# Mutating a minibinder against a YCII-related protein

The target is a YCII-related domain-containing protein from Alcanivoracaceae.

Target sequence: MKYLCLVYIDEQRLAALPRQALDRLAADSAAYDSALQQRHCVLDARCLRSAQLATTVRPGHPDANVPLITDGPYADTSEQLSGYMLIEAGDLDQAIRIAAQIPAGALGCVEIRPLGP

Starting binder: SDEEVEELLEEFRPFVSNDEGLIIIAFVLKLKKLGKSKKEIEKIADELEKKMEEEKKKKKLNQ

All structures and binding effects here are computed, not measured.

## Step 1

Problem: Tell me whether Ile23Phe/Glu42Leu, in the binder's second and third helices, affects binding.

Solution: It seems to: predicted binding weakens, and the parent sequence stays. Ile23 rests on target Ala26 and Glu42 on target Leu53, but the mutant has no reliable placement. Phenylalanine may be too bulky, though neither mutation can be blamed individually.

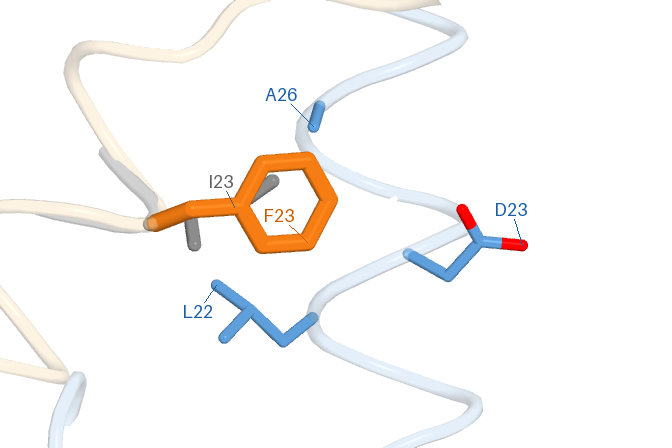
Ile23Phe near target Leu22, Asp23 and Ala26, with the old side chain gray, the new one orange and target residues blue. Only one of the repeated predictions is pictured each time, with dashes for its possible hydrogen bonds; the description keeps to bonds found in a majority of the models.

## Step 2

Problem: Rate Glu42Ile, in the binder's third helix, as positive, negative or null for affinity.

Solution: Null, by prediction, so it is not kept. Glutamate lies against target Leu53, whereas isoleucine only grazes Leu53 and Arg49, and binder Leu29 loses target Ala15. The glutamate appears dispensable.

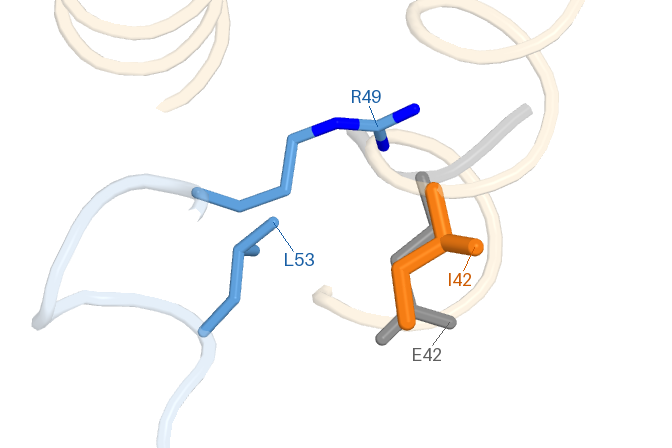
Glu42Ile beside target Arg49 and Leu53.

## Step 3

Problem: Does Val28Tyr, in the binder's second helix, strengthen or weaken the complex?

Solution: It weakens the modelled complex greatly and is dropped. Valine fits against target Ser50 and Leu53, while the tyrosine variant finds no dependable binding position. There is probably too little room for an aromatic ring.

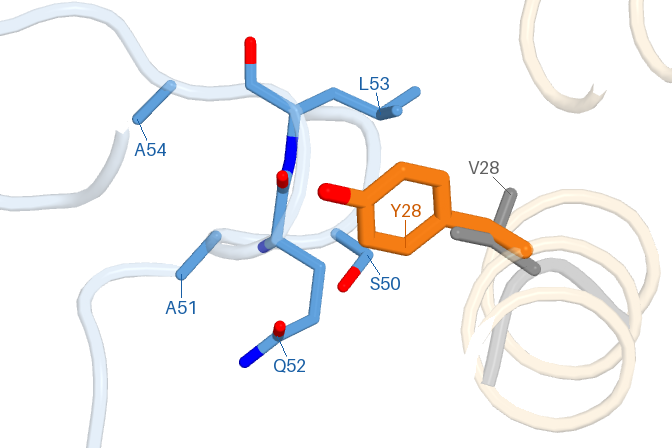
Val28Tyr laid onto the parent's pose, beside target residues Ser50 through Ala54.

## Step 4

Problem: Tell me whether Asn18Gly, in the loop before the binder's second helix, affects binding.

Solution: It seems to: predicted binding improves, and this becomes the parent sequence. Asparagine brushes target Asp23 and Ala27; glycine brushes target Ala26, Ala27 and Ala30. Such faint contacts explain little, but glycine's flexibility may help the loop settle against this alanine-rich helix.

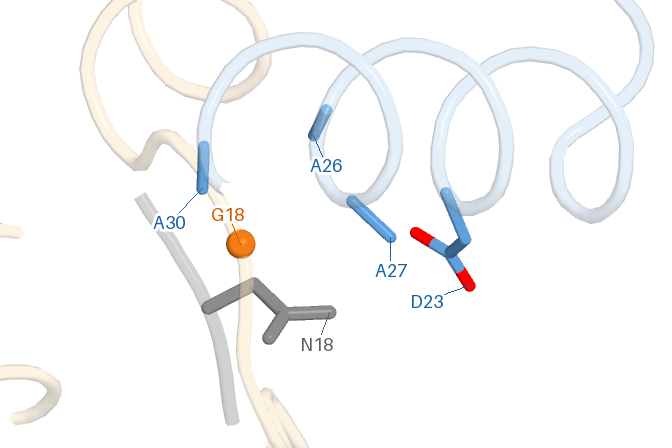
Asn18Gly near target Asp23, Ala26, Ala27 and Ala30.

## Step 5

Problem: Rate Glu49Ile, in the binder's third helix, as positive, negative or null for affinity.

Solution: Strongly negative, by prediction, so Glu49 stays. It forms a salt bridge with Arg49 on a target loop. Uncharged isoleucine hardly meets that arginine, suggesting that the charge pairing matters.

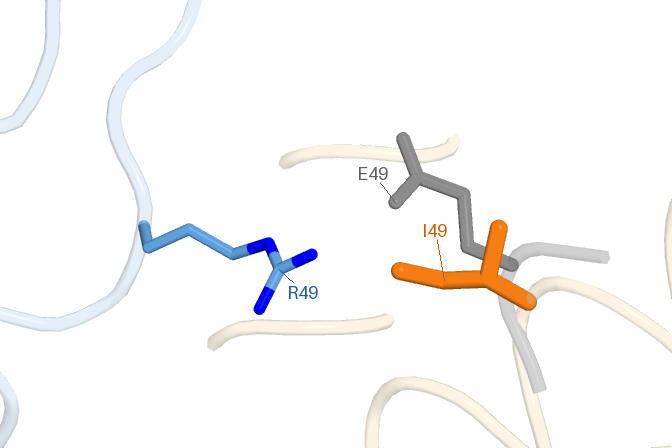
Glu49Ile beside target Arg49.

## Step 6

Problem: Does Gly21Gln, in the binder's second helix, strengthen or weaken the complex?

Solution: It is predicted to do neither, and the parent sequence stands. Glycine only skims Cys47 on a target strand, while glutamine packs against it, and binder Ala26 gains target Ala15. A flexible side chain evidently fits, without a clear benefit.

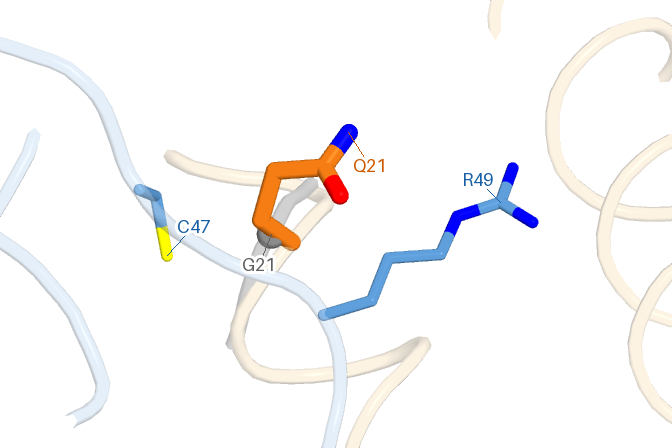
Gly21Gln near target Cys47 and Arg49.

## Step 7

Problem: Tell me whether Lys38Glu, in the binder's third helix, affects binding.

Solution: It seems to: predicted binding weakens, so Lys38 stays. Lysine hydrogen-bonds to target Thr55 and the backbone of Leu53 and Ala54, and forms a salt bridge with target Asp71. Glutamate keeps only the packing against Leu53 and brings negative charge near Asp71. Lost bonds and repulsion likely both contribute.

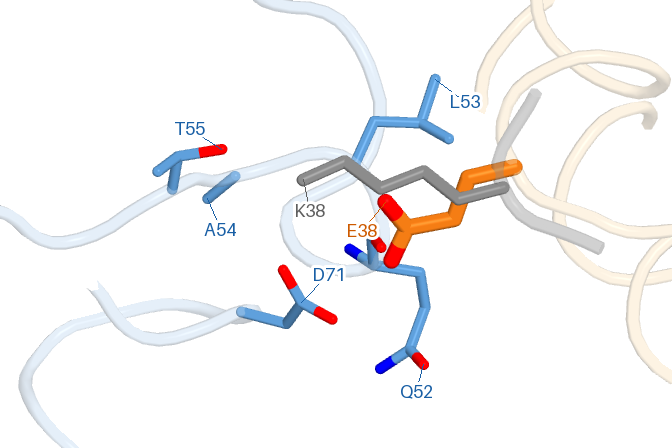
Lys38Glu among target Gln52, Leu53, Ala54, Thr55 and Asp71.

## Step 8

Problem: Rate Lys30Pro, in the binder's second helix, as positive, negative or null for affinity.

Solution: Strongly negative in the model, and discarded. Lys30 has no lasting target contact here, yet the mutant cannot be placed reliably. Proline lacks the backbone hydrogen a helix needs, so it probably distorts this central binding helix.

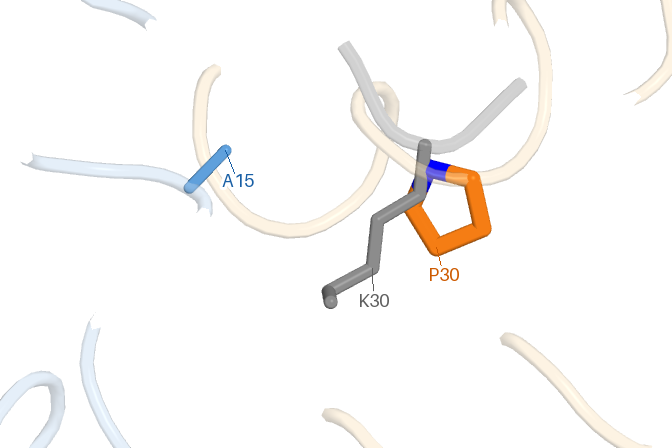
Lys30Pro laid onto the parent's pose, near target Ala15.

## Step 9

Problem: Does Phe12Ile/Ile24Lys, in the binder's first and second helices, strengthen or weaken the complex?

Solution: It sharply weakens the predicted complex and is dropped. Phe12 grazes target Arg19 and Leu22, and Ile24 leans on target Arg49; the mutant has no convincing pose. Lysine might repel Arg49, or losing phenylalanine might loosen the binder's fold. The pair cannot separate these explanations.

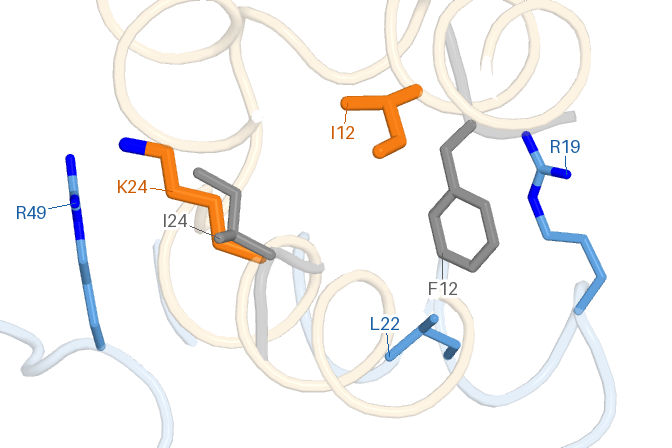
Phe12Ile/Ile24Lys with target Arg19, Leu22 and Arg49.

## Step 10

Problem: Tell me whether Gly21Trp, in the binder's second helix, affects binding.

Solution: It seems to: predicted binding falls steeply, so Gly21 stays. Its light touch on target Cys47 gives way to an uncertain docking of the whole binder. Since glutamine is tolerated, the likely obstacle is tryptophan's large, rigid ring system.

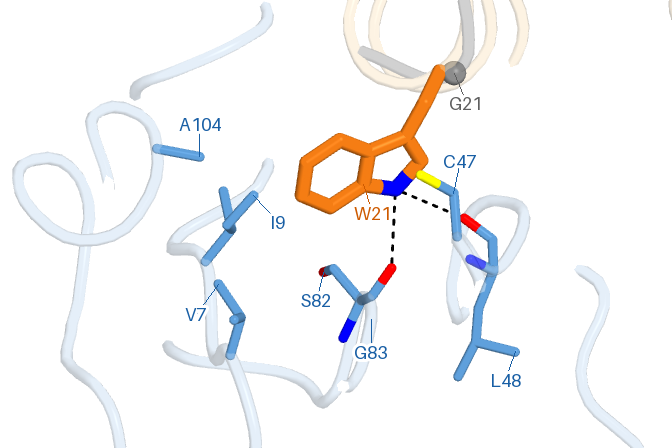
Gly21Trp near target Val7, Ile9, Cys47, Leu48, Ser82, Gly83 and Ala104.

## Step 11

Problem: Rate Ile25Leu, in the binder's second helix, as positive, negative or null for affinity.

Solution: Negative, by prediction, and not kept. Isoleucine nestles among target Glu11, Leu14, Arg49 and Ser50; leucine retains only Leu14 and Ser50. Binder Leu22 also trades target Ala104 for Cys47, and binder Leu29 gains target Ser50. These isomers branch differently, so shape seems to matter.

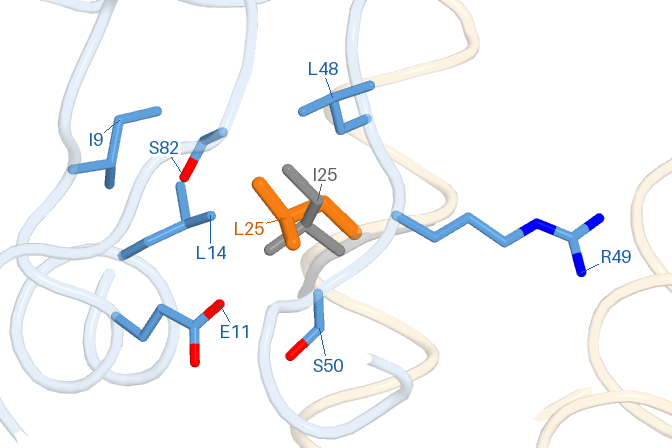
Ile25Leu among target residues including Glu11, Leu14, Arg49 and Ser50.

## Step 12

Problem: Does Val28Pro, in the binder's second helix, strengthen or weaken the complex?

Solution: It severely weakens the computed complex and is discarded. Valine sits against target Ser50 and Leu53, but the proline variant has no trustworthy pose. Proline is close to valine in size, so helix disruption is a likelier cause than crowding.

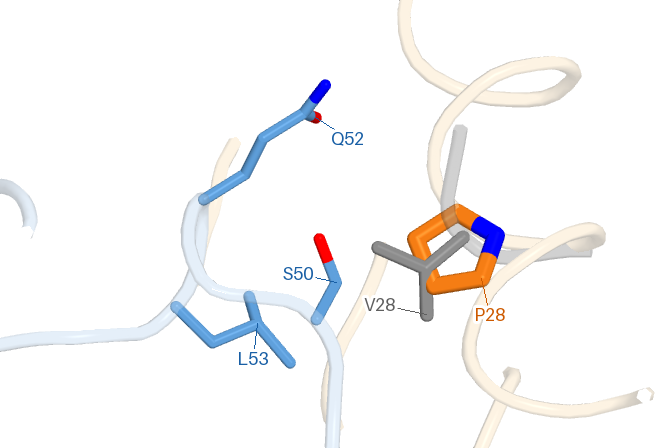
Val28Pro near target Ser50, Gln52 and Leu53.

## Step 13

Problem: Tell me whether Arg13Ala/Leu29Glu, in the binder's first and second helices, affects binding.

Solution: It seems to: predicted binding improves, and both mutations enter the parent sequence. Neither residue at position 13 holds a target contact. Leu29 lies against target Glu11 and Ala15; glutamate packs against target Gln12 and Ala15 and hydrogen-bonds to target Gln52, despite the like charge of nearby Glu11.

Binder Ala26 gains target Ala15 and binder Lys32 gains target Gln52, while binder Ile25 loses target Arg49 and Ser50 and binder Val28 loses target Leu53. Glutamate may suit this polar edge, but neither mutation is tested alone.

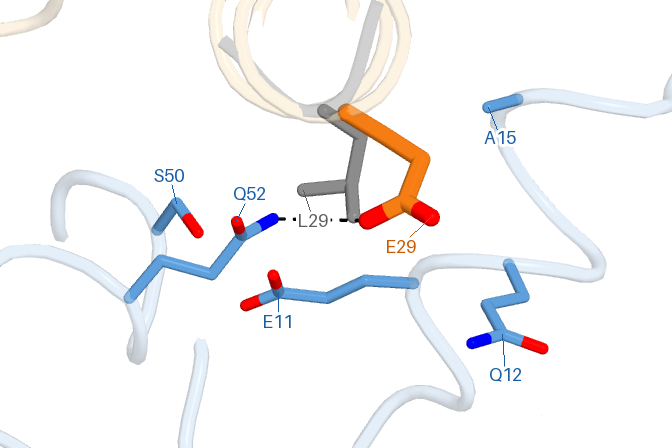
Leu29Glu among target Glu11, Gln12, Ala15, Ser50 and Gln52.

## Step 14

Problem: Rate Glu42Ala, in the binder's third helix, as positive, negative or null for affinity.

Solution: Null, most likely: predicted affinity holds, as does the parent sequence. Glutamate's packing against target Leu53 shrinks to glancing contact with Leu53 and Arg49. As with isoleucine, the result suggests this side chain contributes little.

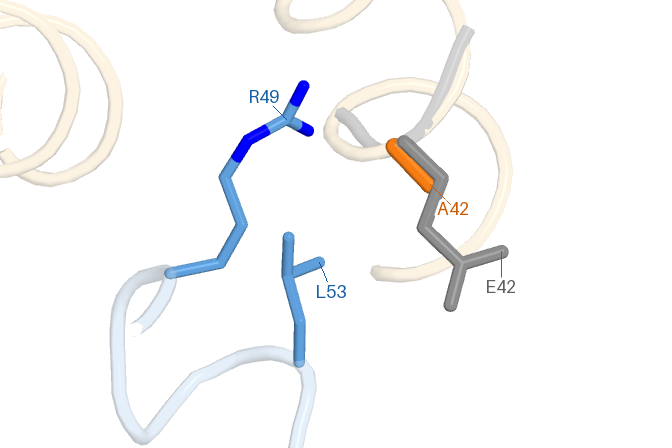
Glu42Ala beside target Arg49 and Leu53.

## Step 15

Problem: Does Ile25Gly, in the binder's second helix, strengthen or weaken the complex?

Solution: It weakens the predicted complex, so Ile25 stays. Isoleucine presses against target Glu11 and Leu14, while glycine scarcely reaches Leu14. Binder Leu22 picks up target Leu14, but binder Ala26 loses target Ala15. Like leucine, glycine probably fills this site less well.

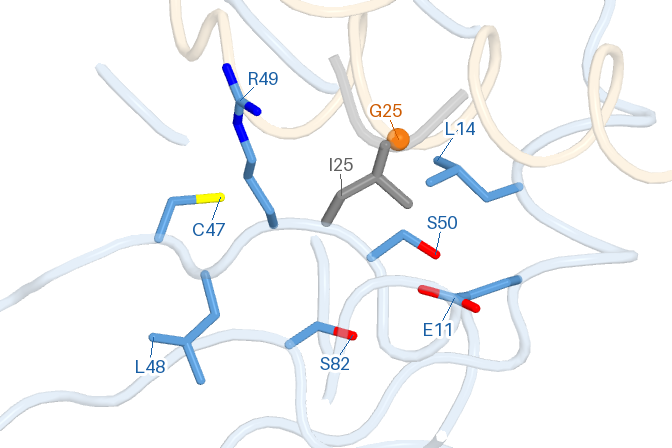
Ile25Gly among target residues including Glu11, Leu14, Arg49 and Ser50.

## Step 16

Problem: Tell me whether Ala26Met, in the binder's second helix, affects binding.

Solution: It seems to: predicted binding weakens greatly, and Ala26 stays. Both side chains meet target Ala15 and Leu22. Binder Glu29 loses target Gln12, while binder Val28 and Lys38 gain contacts with target Leu53. These shifts do not explain so large a drop, though methionine may crowd a tight spot.

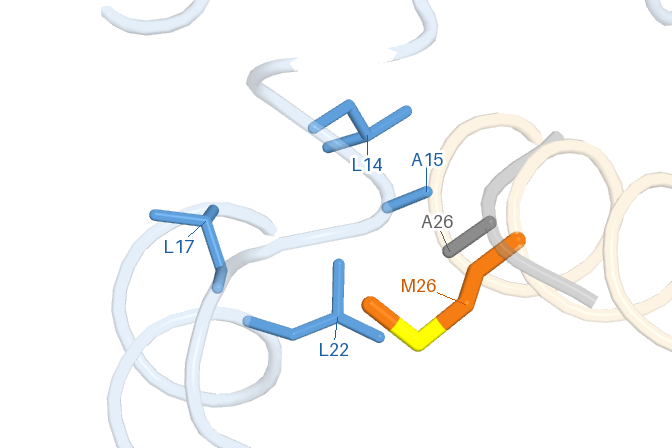
Ala26Met near target Leu14, Ala15, Leu17 and Leu22.

## Step 17

Problem: Rate Val28Ser, in the binder's second helix, as positive, negative or null for affinity.

Solution: Positive, by prediction, and it joins the parent sequence. Valine rests on target Ser50; with serine, a backbone hydrogen bond links this position to target Gln52, while binder Glu29 loses its own bond to Gln52. Binder Ile24 regains target Arg49, and binder Ile25 regains target Arg49 and Ser50. A small residue may let the helix seat better, without tyrosine's bulk or proline's distortion.

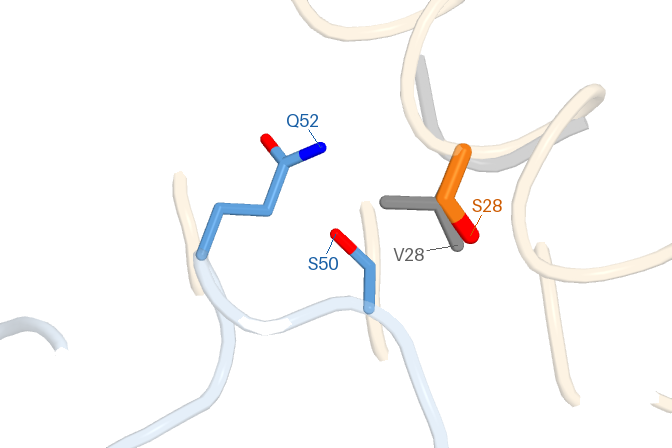
Val28Ser beside target Ser50 and Gln52.

## Step 18

Problem: Does Pro14Asp/Glu42Ala, in the binder's first loop and third helix, strengthen or weaken the complex?

Solution: It is predicted to do neither, and is not kept. Pro14 has no persistent contact in the parent sequence, whereas aspartate forms a salt bridge with target Arg19. Alanine, like Glu42, lies against target Leu53. Binder Phe15 gains target Leu22 and binder Asp19 gains target Ser29, but binder Ile25 loses target Ser50. A new salt bridge need not bring a net gain.

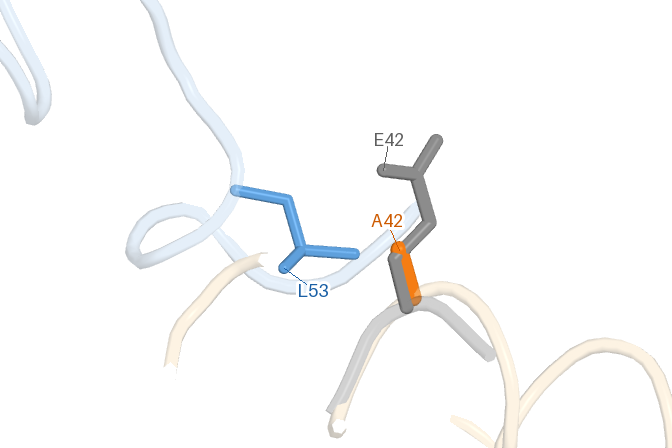
Glu42Ala beside target Leu53.

## What this target wants

The best design comes from step 17. It carries Arg13Ala/Asn18Gly/Val28Ser/Leu29Glu, has a confidently modelled interface and is predicted to bind far better than the starting binder.

Final binder: SDEEVEELLEEFAPFVSGDEGLIIIAFSEKLKKLGKSKKEIEKIADELEKKMEEEKKKKKLNQ

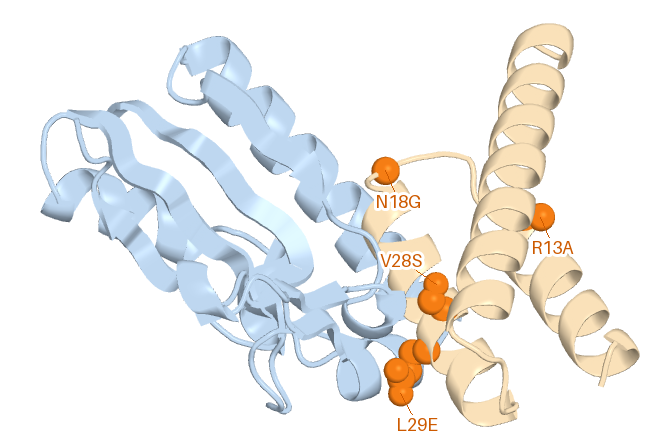
The final complex, with the target pale blue, the binder pale orange and side chains that differ from the start as orange spheres.

The predictions favor a closely fitting second helix on the binder. It has isoleucine at 25 against target Glu11, Leu14, Arg49 and Ser50, small alanine at 26 against target Leu14 and Leu22, and serine at 28 beside target Gln52. Binder Leu22, Ile23 and Ile24 add hydrophobic packing, though none is tested alone. Glycine is favored at binder position 18, as is Glu29 when paired with Ala13.

On the binder's third helix, the predictions favor complementary charges: Lys38 facing target Asp71, and Glu49 facing target Arg49, which binder Asp46 also pairs with. Binder position 42 tolerates alanine or isoleucine, and 21 tolerates glutamine.

They disfavor proline at binder positions 28 and 30, large rings at 21 and 28, methionine at 26, leucine or glycine at 25, charge reversal at 38 and loss of the acid at 49.